The target is a profilin-1A-like protein from Sycon ciliatum.

Target sequence: MSWQQYVDYLLGTKCVTKAAILGLSNGQVWATTPGFAVSAIEVGVLRNAYQNPEDLYSNGLIVAGMHFVFLRRSGESALYGRKGANSGGVCICKTLTALIVGYYENGIQPGSCNAVVEKLGDYLREQHY

Starting nanobody, numbered sequentially along its chain: QVQLQESGGGLVQAGGSLRLSCAASERTSGTYDMGWFRQGPGKEREFAAAIGLFEGRTYYADSVKGRFTISRDNDKNTVYLQMNSLKPDDTAVYYCAAADPLAKSNVYRASDYDYWGQGTQVTVSS

In silico complex, binder last:
């Protein structure tokens, strides 16, 4: 299996500008977009936030060195962030073993990015990842 | 929107071969599961072959297994159905279809495909 095929799929939808898939337990990069570097420290913070999102309301989301205002957790799997009014944002979806990150620039609807990232998350969970 | 156009159909003698092509708009062959369905005279539309986006897995109806080969060329945004050892029972309109690779879908089921071509006639004479 090539994890890059899933990143390439997200980019091909034109609803996601940059994407990455990281190992949930250790933050290892399984696939990413060139220049989109989500660190293991960032993954660790994001992983812990699903159980206790309190710190995100204060600190925001930090993804690939970019800071986002935390909007909300959606269900058990998704975190949404925005860079500000009329700016891009991020959707982060947790599966059993992975973290899927989709970043979109201004001009893309947040709901479009969120939907495709979460749909990929559902698919990977169905495949037992 | 996804637009699909089949070509390569025609009249062929039993035992012959044809290659069908499905030209797709945008990056469809690199973004969707792709399938071929066929509808013979007086019959319901039925599954023939499919190729999945992820892992590139191929699927065939029992009636065509070993004789038909589905493939894709993402650079040309085209899906092919190579049909060998054709039989009169293969006479049908062949339709290309595209489905969301992330949907909980049954690759064999026509209702799970979102986009369809106009079809190309294949006639196999005895």
């Amino acid at each position: 299996m090539s994890w890059q095929q899933y990143v390439d799929y997200l980019l091909g939808t034109k609803c996601v500008t940059k994407a990455a898939i990281l190992g949930l337990s250790n933050g290892q990069v399984w696939a990413t977009t060139p220049g989109f570097a989500v660190s293991a420290i960032e993954v660790g913070v994001l992983r812990n936030a699903y159980q206790n999102p309190e710190d995100l309301y204060s600190n925001g989301l930090i993804v690939a060195g970019m800071h986002f205002v935390f909007l909300r957790r959606s269900g058990e799997s998704a975190l949404y962030g925005r860079k500000g009014a009329n700016s891009g944002g991020v959707c982060i979806c947790k599966t059993l073993t992975a973290l899927i990150v989709g970043y979109y620039e201004n001009g893309i609807q947040p709901g479009s990015c969120n939907a495709v990232v979460e749909k990929l998350g559902d698919y990977l969970r169905e495949q037992h990842y | 929107q996804v637009q699909l156009q089949e070509s390569g159909g025609g009249l062929v003698q039993a035992g012959g071969s044809l290659r069908l092509s499905c030209a797709a708009s945008e990056r469809t062959s690199g973004t969707y599961d792709m399938g071929w369905f066929r509808q013979g005279p007086g019959k319901e539309r039925e599954f023939a072959a499919a190729i999945g986006l992820f892992e590139g897995r191929t699927y065939y109806a029992d009636s065509v297994k070993g004789r038909f080969t589905i493939s894709r060329d993402n650079d040309k945004n085209t899906v092919y159905l190579q049909m060998n050892s054709l039989k009169p029972d293969d006479t049908a309109v062949y339709y290309c279809a595209a489905a969301d690779p992330l949907a909980k879908s049954n690759v064999y089921r026509a209702s799970d495909y979102d986009y369809w071509g106009q079809g190309t006639q294949v006639t196999v004479s005895s």

All structures and outcomes here are model-based predictions, and none has been tested experimentally.

The starting nanobody is the first baseline, and its F54, in CDR2, packs against the target's Q5, Y6, Y9 and Y123. Is the F54→H variant predicted to strengthen or weaken binding?

Prediction: It weakens binding sharply, and the baseline stays. The variant has no reliable bound pose. Histidine is still aromatic, but it is smaller and more polar, so it probably makes a poorer partner for three tyrosines.

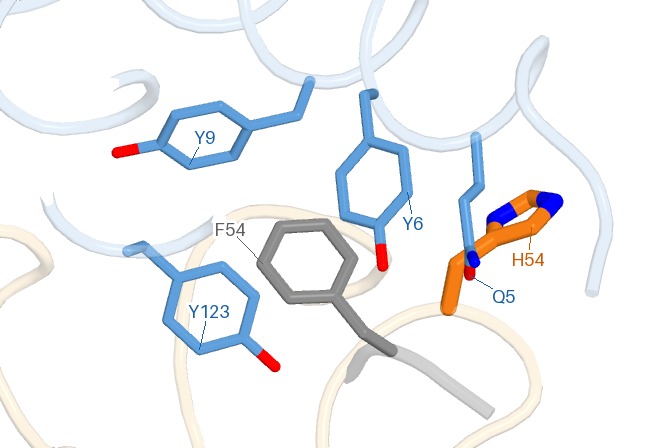
F54→H overlaid on the earlier pose, with the old side chain gray, the new one orange and the target's Q5, Y6, Y9 and Y123 blue. Each close-up shows one of several predicted models, with close polar atoms joined by dashes; the text counts only contacts that most of the models share.

Alongside F54, the binder's L102 in CDR3 rests against the target's Y9, K119, L120 and Y123. Does F54→Y + L102→Q do anything to binding?

Prediction: Yes, it weakens it greatly, and neither mutation is kept. No convincing complex forms. Both mutations bring polar groups into largely hydrophobic contacts, where shedding water may be costly, but their effects cannot be separated.

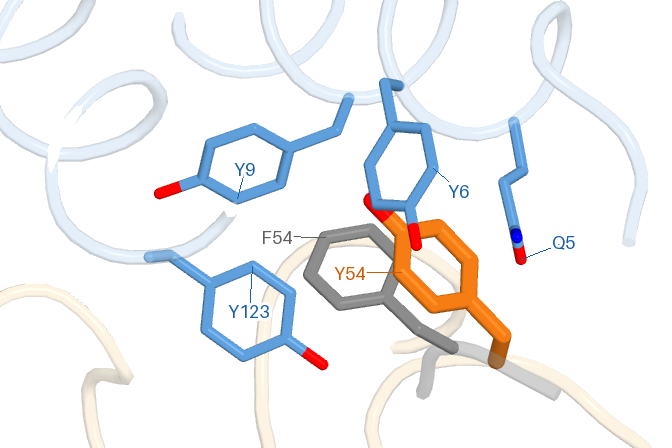
F54→Y overlaid on the earlier pose, with the target's Q5, Y6, Y9 and Y123.

The binder's D100, in CDR3, forms a salt bridge with the target's K119, while F54 lies among the target's tyrosines. Does F54→I + D100→N favour or disfavour binding?

Prediction: It strongly disfavours binding, so the baseline stands. The binder's placement becomes uncertain. Isoleucine is hydrophobic but lacks a flat ring, and asparagine resembles aspartate but lacks its charge. Either loss could be responsible.

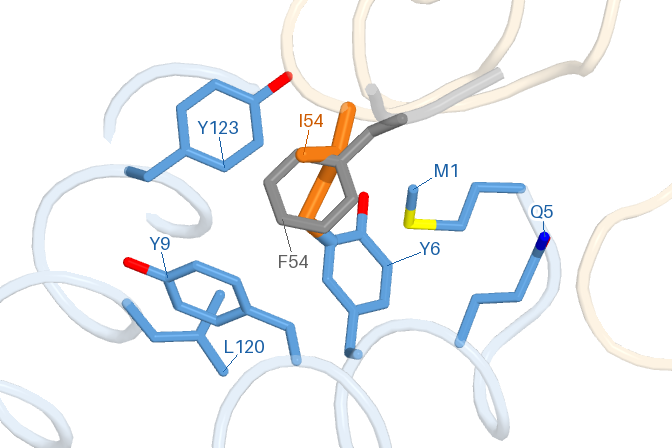
F54→I with the target's M1, Q5, Y6, Y9, L120 and Y123.

The binder's L102 touches the target's Y9, L120 and Y123 as well as K119. If you tried L102→K alone, what outcome would you anticipate?

Prediction: A steep decline in binding, with no dependable pose, and L102 stays. Lysine probably brings a charge into a spot suited to a nonpolar side chain, and it may also repel the target's K119.

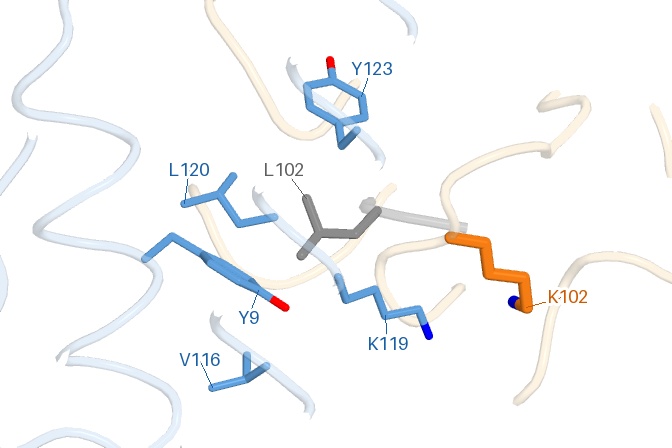
L102→K overlaid on the earlier pose, with the target's Y9, V116, K119, L120 and Y123.

CDR3 makes two salt bridges, from D100 to the target's K119 and from K104 to the target's E126. How does D100→S + K104→S affect recognition of the target?

Prediction: Recognition suffers badly, and the pair is dropped. The variant finds no settled position on the target. Short, neutral serines cannot replace either charge pair, though this variant does not reveal whether both bridges matter.

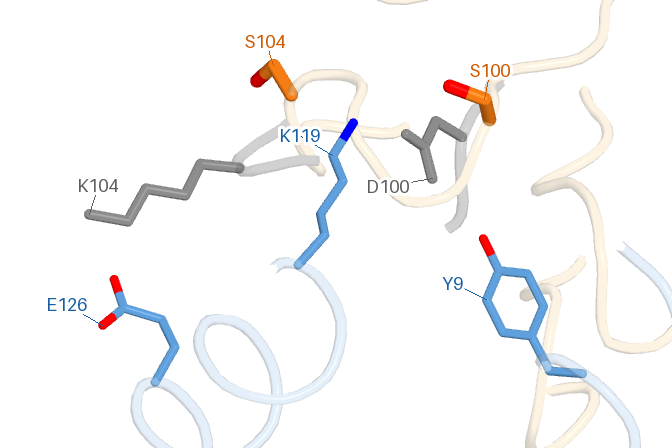
D100→S + K104→S overlaid on the earlier pose, with the target's Y9, K119 and E126.

In CDR1, the binder's T31 packs against the target's Y9. Is T31→N an upgrade over the baseline?

Prediction: Yes, binding improves, and this variant becomes the baseline. N31 keeps the contact with Y9, adds a hydrogen bond to that residue's backbone and also packs against the target's G12. Asparagine's amide reaches farther than threonine's hydroxyl, which probably lets it use the backbone left accessible near this glycine.

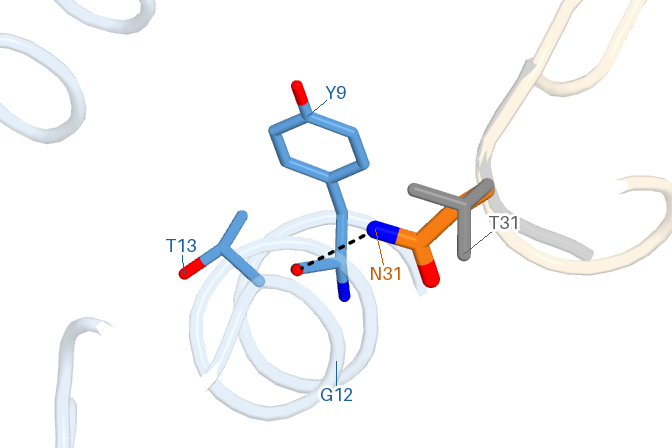
T31→N with the target's Y9, G12 and T13.

The binder's R27, in CDR1, sits near the target's similarly charged K14, and L102 still lies against the target's Y9, K119, L120 and Y123. Would R27→E + L102→A strengthen or weaken binding?

Prediction: It weakens binding severely, and both mutations are discarded. No trustworthy pose emerges. Glutamate could in principle attract K14, but alanine removes most of a well-packed side chain. Lost packing is a plausible cause, although the pairing leaves it unproven.

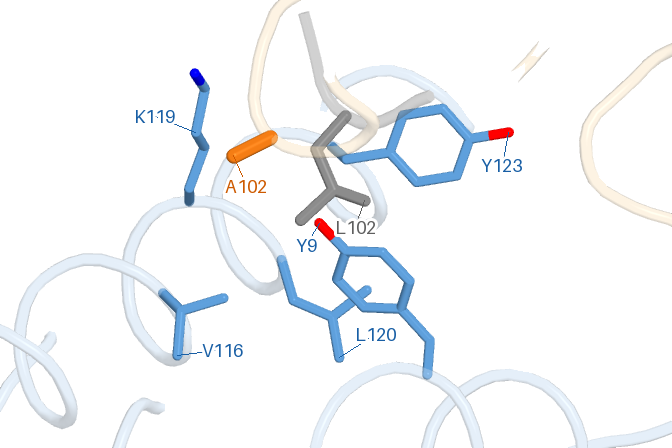
L102→A overlaid on the earlier pose, with the target's Y9, V116, K119, L120 and Y123.

The binder's L53, in CDR2, packs against just one target residue, Y9. Does L53→S do anything to binding?

Prediction: Yes, it weakens it greatly, so leucine remains. The complex is no longer modelled with confidence. Serine is probably too short and polar to cover the tyrosine ring, suggesting that a residue with a single partner can still be essential.

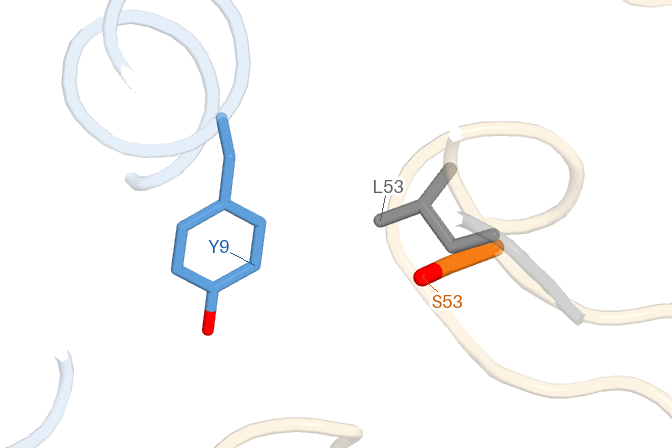
L53→S overlaid on the earlier pose, with the target's Y9.

In the current baseline, L53 leans on the target's Y9, while K104 only grazes the target's E126. Does L53→W + K104→S favour or disfavour binding?

Prediction: It heavily disfavours binding, and the baseline is unchanged. The variant lacks a credible bound arrangement. Since K104 makes so little contact here, suspicion falls on tryptophan, which may be too bulky for leucine's place, but its effect is not isolated.

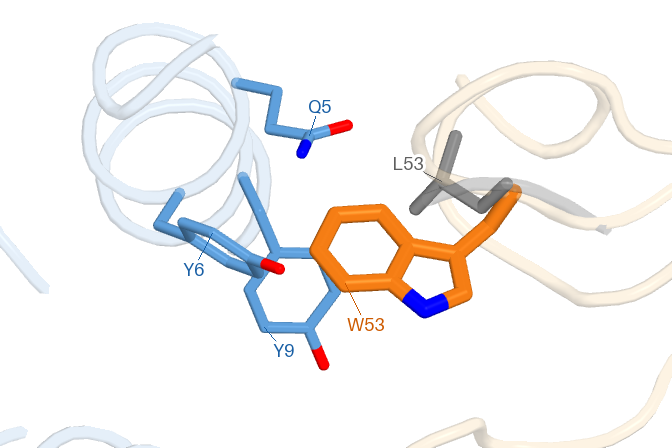
L53→W overlaid on the earlier pose, with the target's Q5, Y6 and Y9.

The binder's R27 remains near the target's K14, and F54 nestles against the target's Q5, Y6, Y9 and Y123. What would you anticipate from R27→D + F54→Y?

Prediction: A large decline in binding, with no reliable pose, and neither mutation is retained. Both variants containing Y54 fare poorly, which hints that its extra hydroxyl is hard to accommodate. Each carries a second mutation, however, and reversing the charge at position 27 may have its own cost.

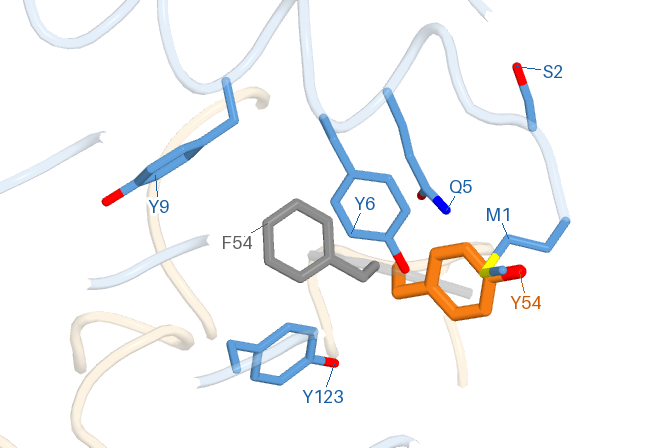
F54→Y with the target's M1, S2, Q5, Y6, Y9 and Y123.

Neither T28 nor G30, both in CDR1, makes a steady contact with the target. How does T28→S + G30→I affect recognition?

Prediction: Recognition improves, and both mutations join N31 in the baseline. The new residues also lack lasting target contacts, so contacts do not explain the gain. Replacing flexible glycine with branched isoleucine might steady the loop beside N31, but neither mutation can be credited individually.

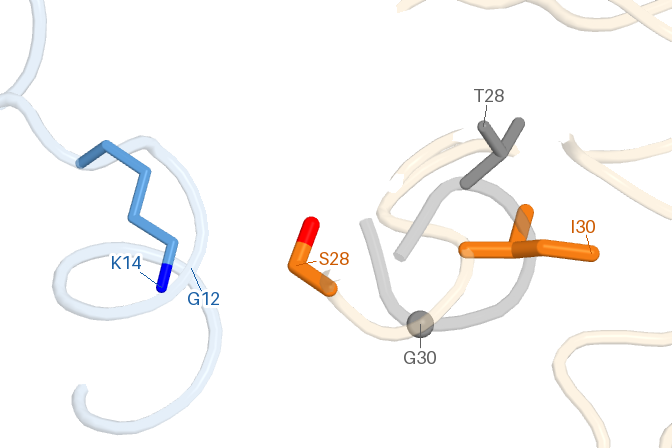
T28→S + G30→I, with the old binder overlaid on the new pose, near the target's G12 and K14.

The binder's L53 lies against the target's Y9, whereas S105 in CDR3 has no regular partner on the target. Is L53→R + S105→K an upgrade over the baseline?

Prediction: No, it is a downgrade for binding and is set aside. R53 still packs against Y9, and K105 gains no steady contact. Arginine's long chain may imitate leucine imperfectly, or the added positive charge may be unfavourable.

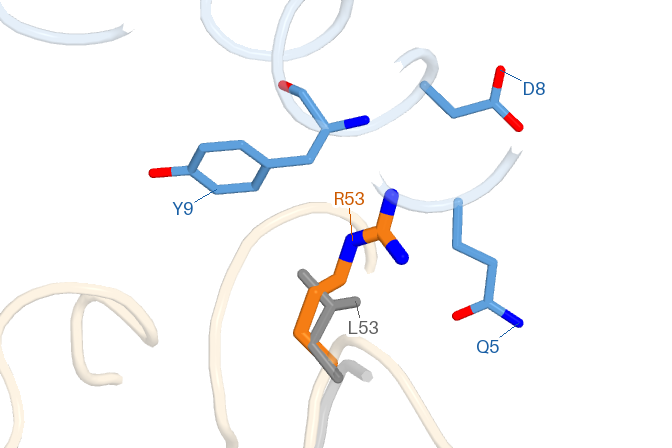
L53→R with the target's Q5, D8 and Y9.

The baseline still has L53 against the target's Y9. Is L53→R on its own predicted to strengthen or weaken binding?

Prediction: It weakens binding sharply and is not kept. This time no well-defined pose appears, and the contacts do not explain why the drop is smaller with K105 present. Together with the serine and tryptophan variants, this suggests that the position needs a medium-sized, nonpolar side chain.

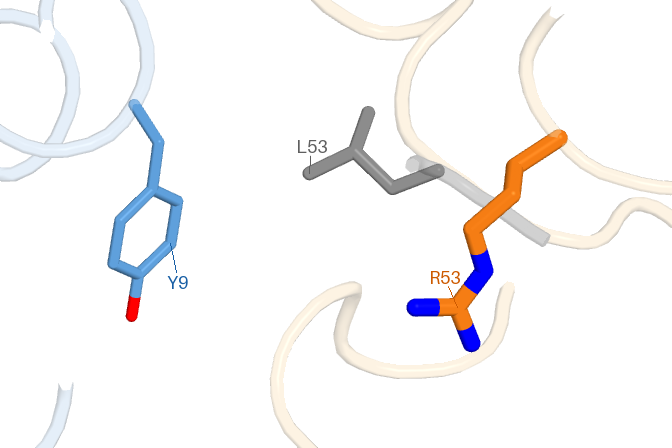
L53→R with the target's Y9.

The binder's P101, between D100 and L102 in CDR3, also packs against the target's Y9. Does P101→W do anything to binding?

Prediction: Yes, it weakens it drastically, and proline stays. The variant cannot be placed on the target with confidence. Tryptophan may crowd Y9, and losing proline's backbone constraint could unsettle the neighbouring binder residues.

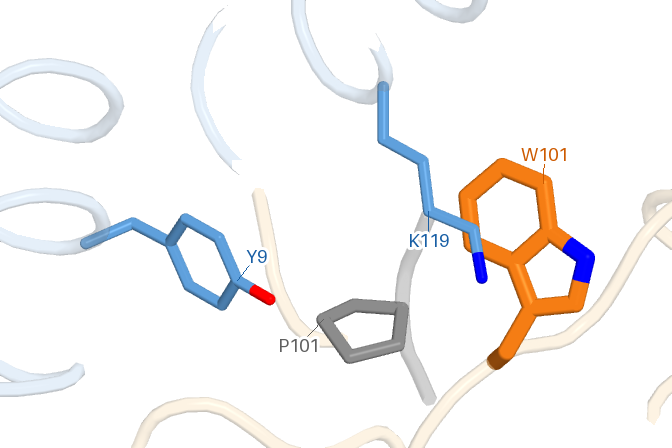
P101→W overlaid on the earlier pose, with the target's Y9 and K119.

The binder's G52 in CDR2 and N106 in CDR3 have no consistent contact with the target. Does G52→T + N106→S favour or disfavour binding?

Prediction: It favours binding, and both mutations enter the baseline. Neither new residue steadily touches the target, so the cause is unclear. T52 might help position the adjacent L53 and F54, or S106 might adjust CDR3, and the two effects are not separated.

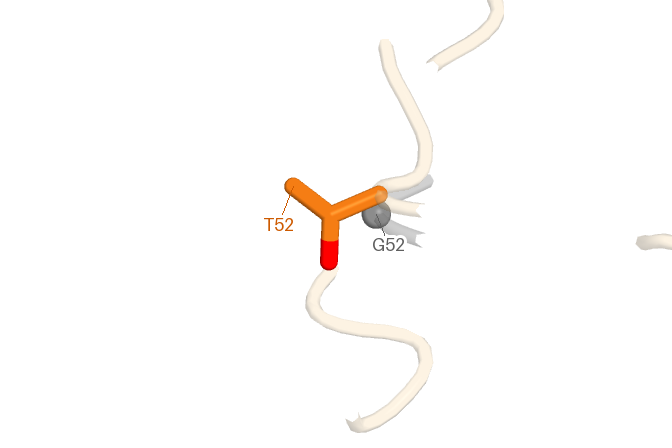
G52→T, with no target residue close enough to be drawn.

In this baseline, K104 packs against the target's E126 and forms a salt bridge with it. If you tried K104→G, what would you anticipate?

Prediction: Essentially no change in binding, so the baseline keeps K104. Glycine loses the contact with E126 at little apparent cost. The bridge may be exposed to water, which would compete for both charges. This also points, tentatively, to D100→S and L53→W as the costlier mutations in the earlier pairs with K104→S.

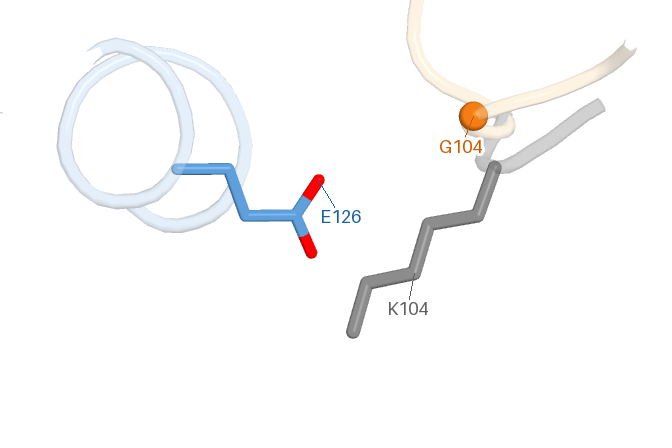
K104→G with the target's E126.

The binder's L53 packs on the target's Y9, while D112 in CDR3 has no steady target contact. How does L53→R + D112→S affect recognition?

Prediction: Recognition suffers greatly, and the baseline holds. Again there is no dependable pose. L53→R alone causes a similarly large drop in an earlier baseline, so it is probably sufficient here, and little can be concluded about D112→S.

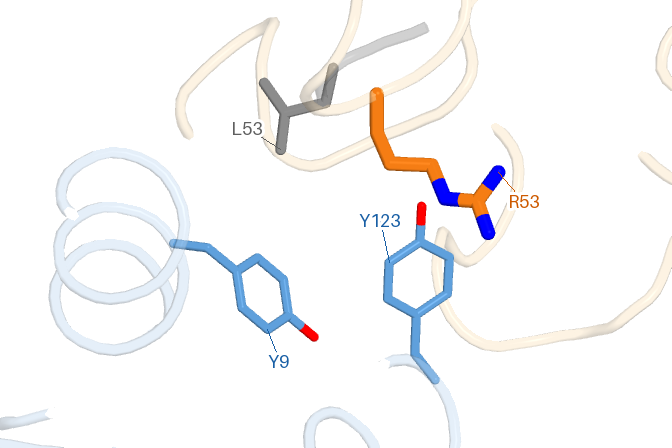
L53→R with the target's Y9 and Y123.

The best design overall carries T28→S + G30→I + T31→N + G52→T + N106→S. It is predicted to bind far better than the starting nanobody, and its interface is modelled with confidence.

Final sequence: QVQLQESGGGLVQAGGSLRLSCAASERSSINYDMGWFRQGPGKEREFAAAITLFEGRTYYADSVKGRFTISRDNDKNTVYLQMNSLKPDDTAVYYCAAADPLAKSSVYRASDYDYWGQGTQVTVSS

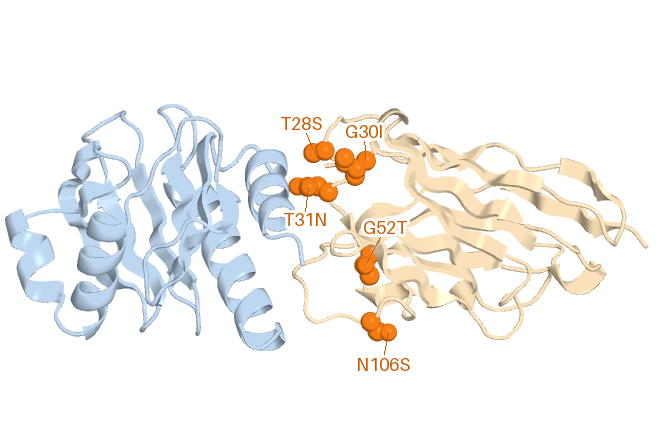
The whole final complex, with the target pale blue, the binder pale orange and side chains that differ from the start shown as orange spheres.

The predictions favour a binder that closely covers the target's helical patch around Y9 and Y123. The binder's N31, L53, F54, P101 and L102 all meet Y9. The preferred side chains are a medium-sized hydrophobe at 53, a nonpolar aromatic ring at 54, compact proline at 101 and leucine at 102. Around this core, the modelled interface benefits from asparagine at 31, which hydrogen bonds to the backbone of the target's Y9, and it includes hydrogen bonds from the binder's E55 to the target's Q5.

An acidic residue at binder position 100, facing the target's K119, looks worth keeping, although it is never changed alone. The bridge from the binder's K104 to the target's E126 appears dispensable. The predictions argue against polar or charged replacements at 53, 54 and 102, and against tryptophan at 101 and probably 53. They favour leaving that core intact and refining the loops around it, as with the S28 and I30 pair and the T52 and S106 pair, which improve predicted binding without steady target contacts of their own.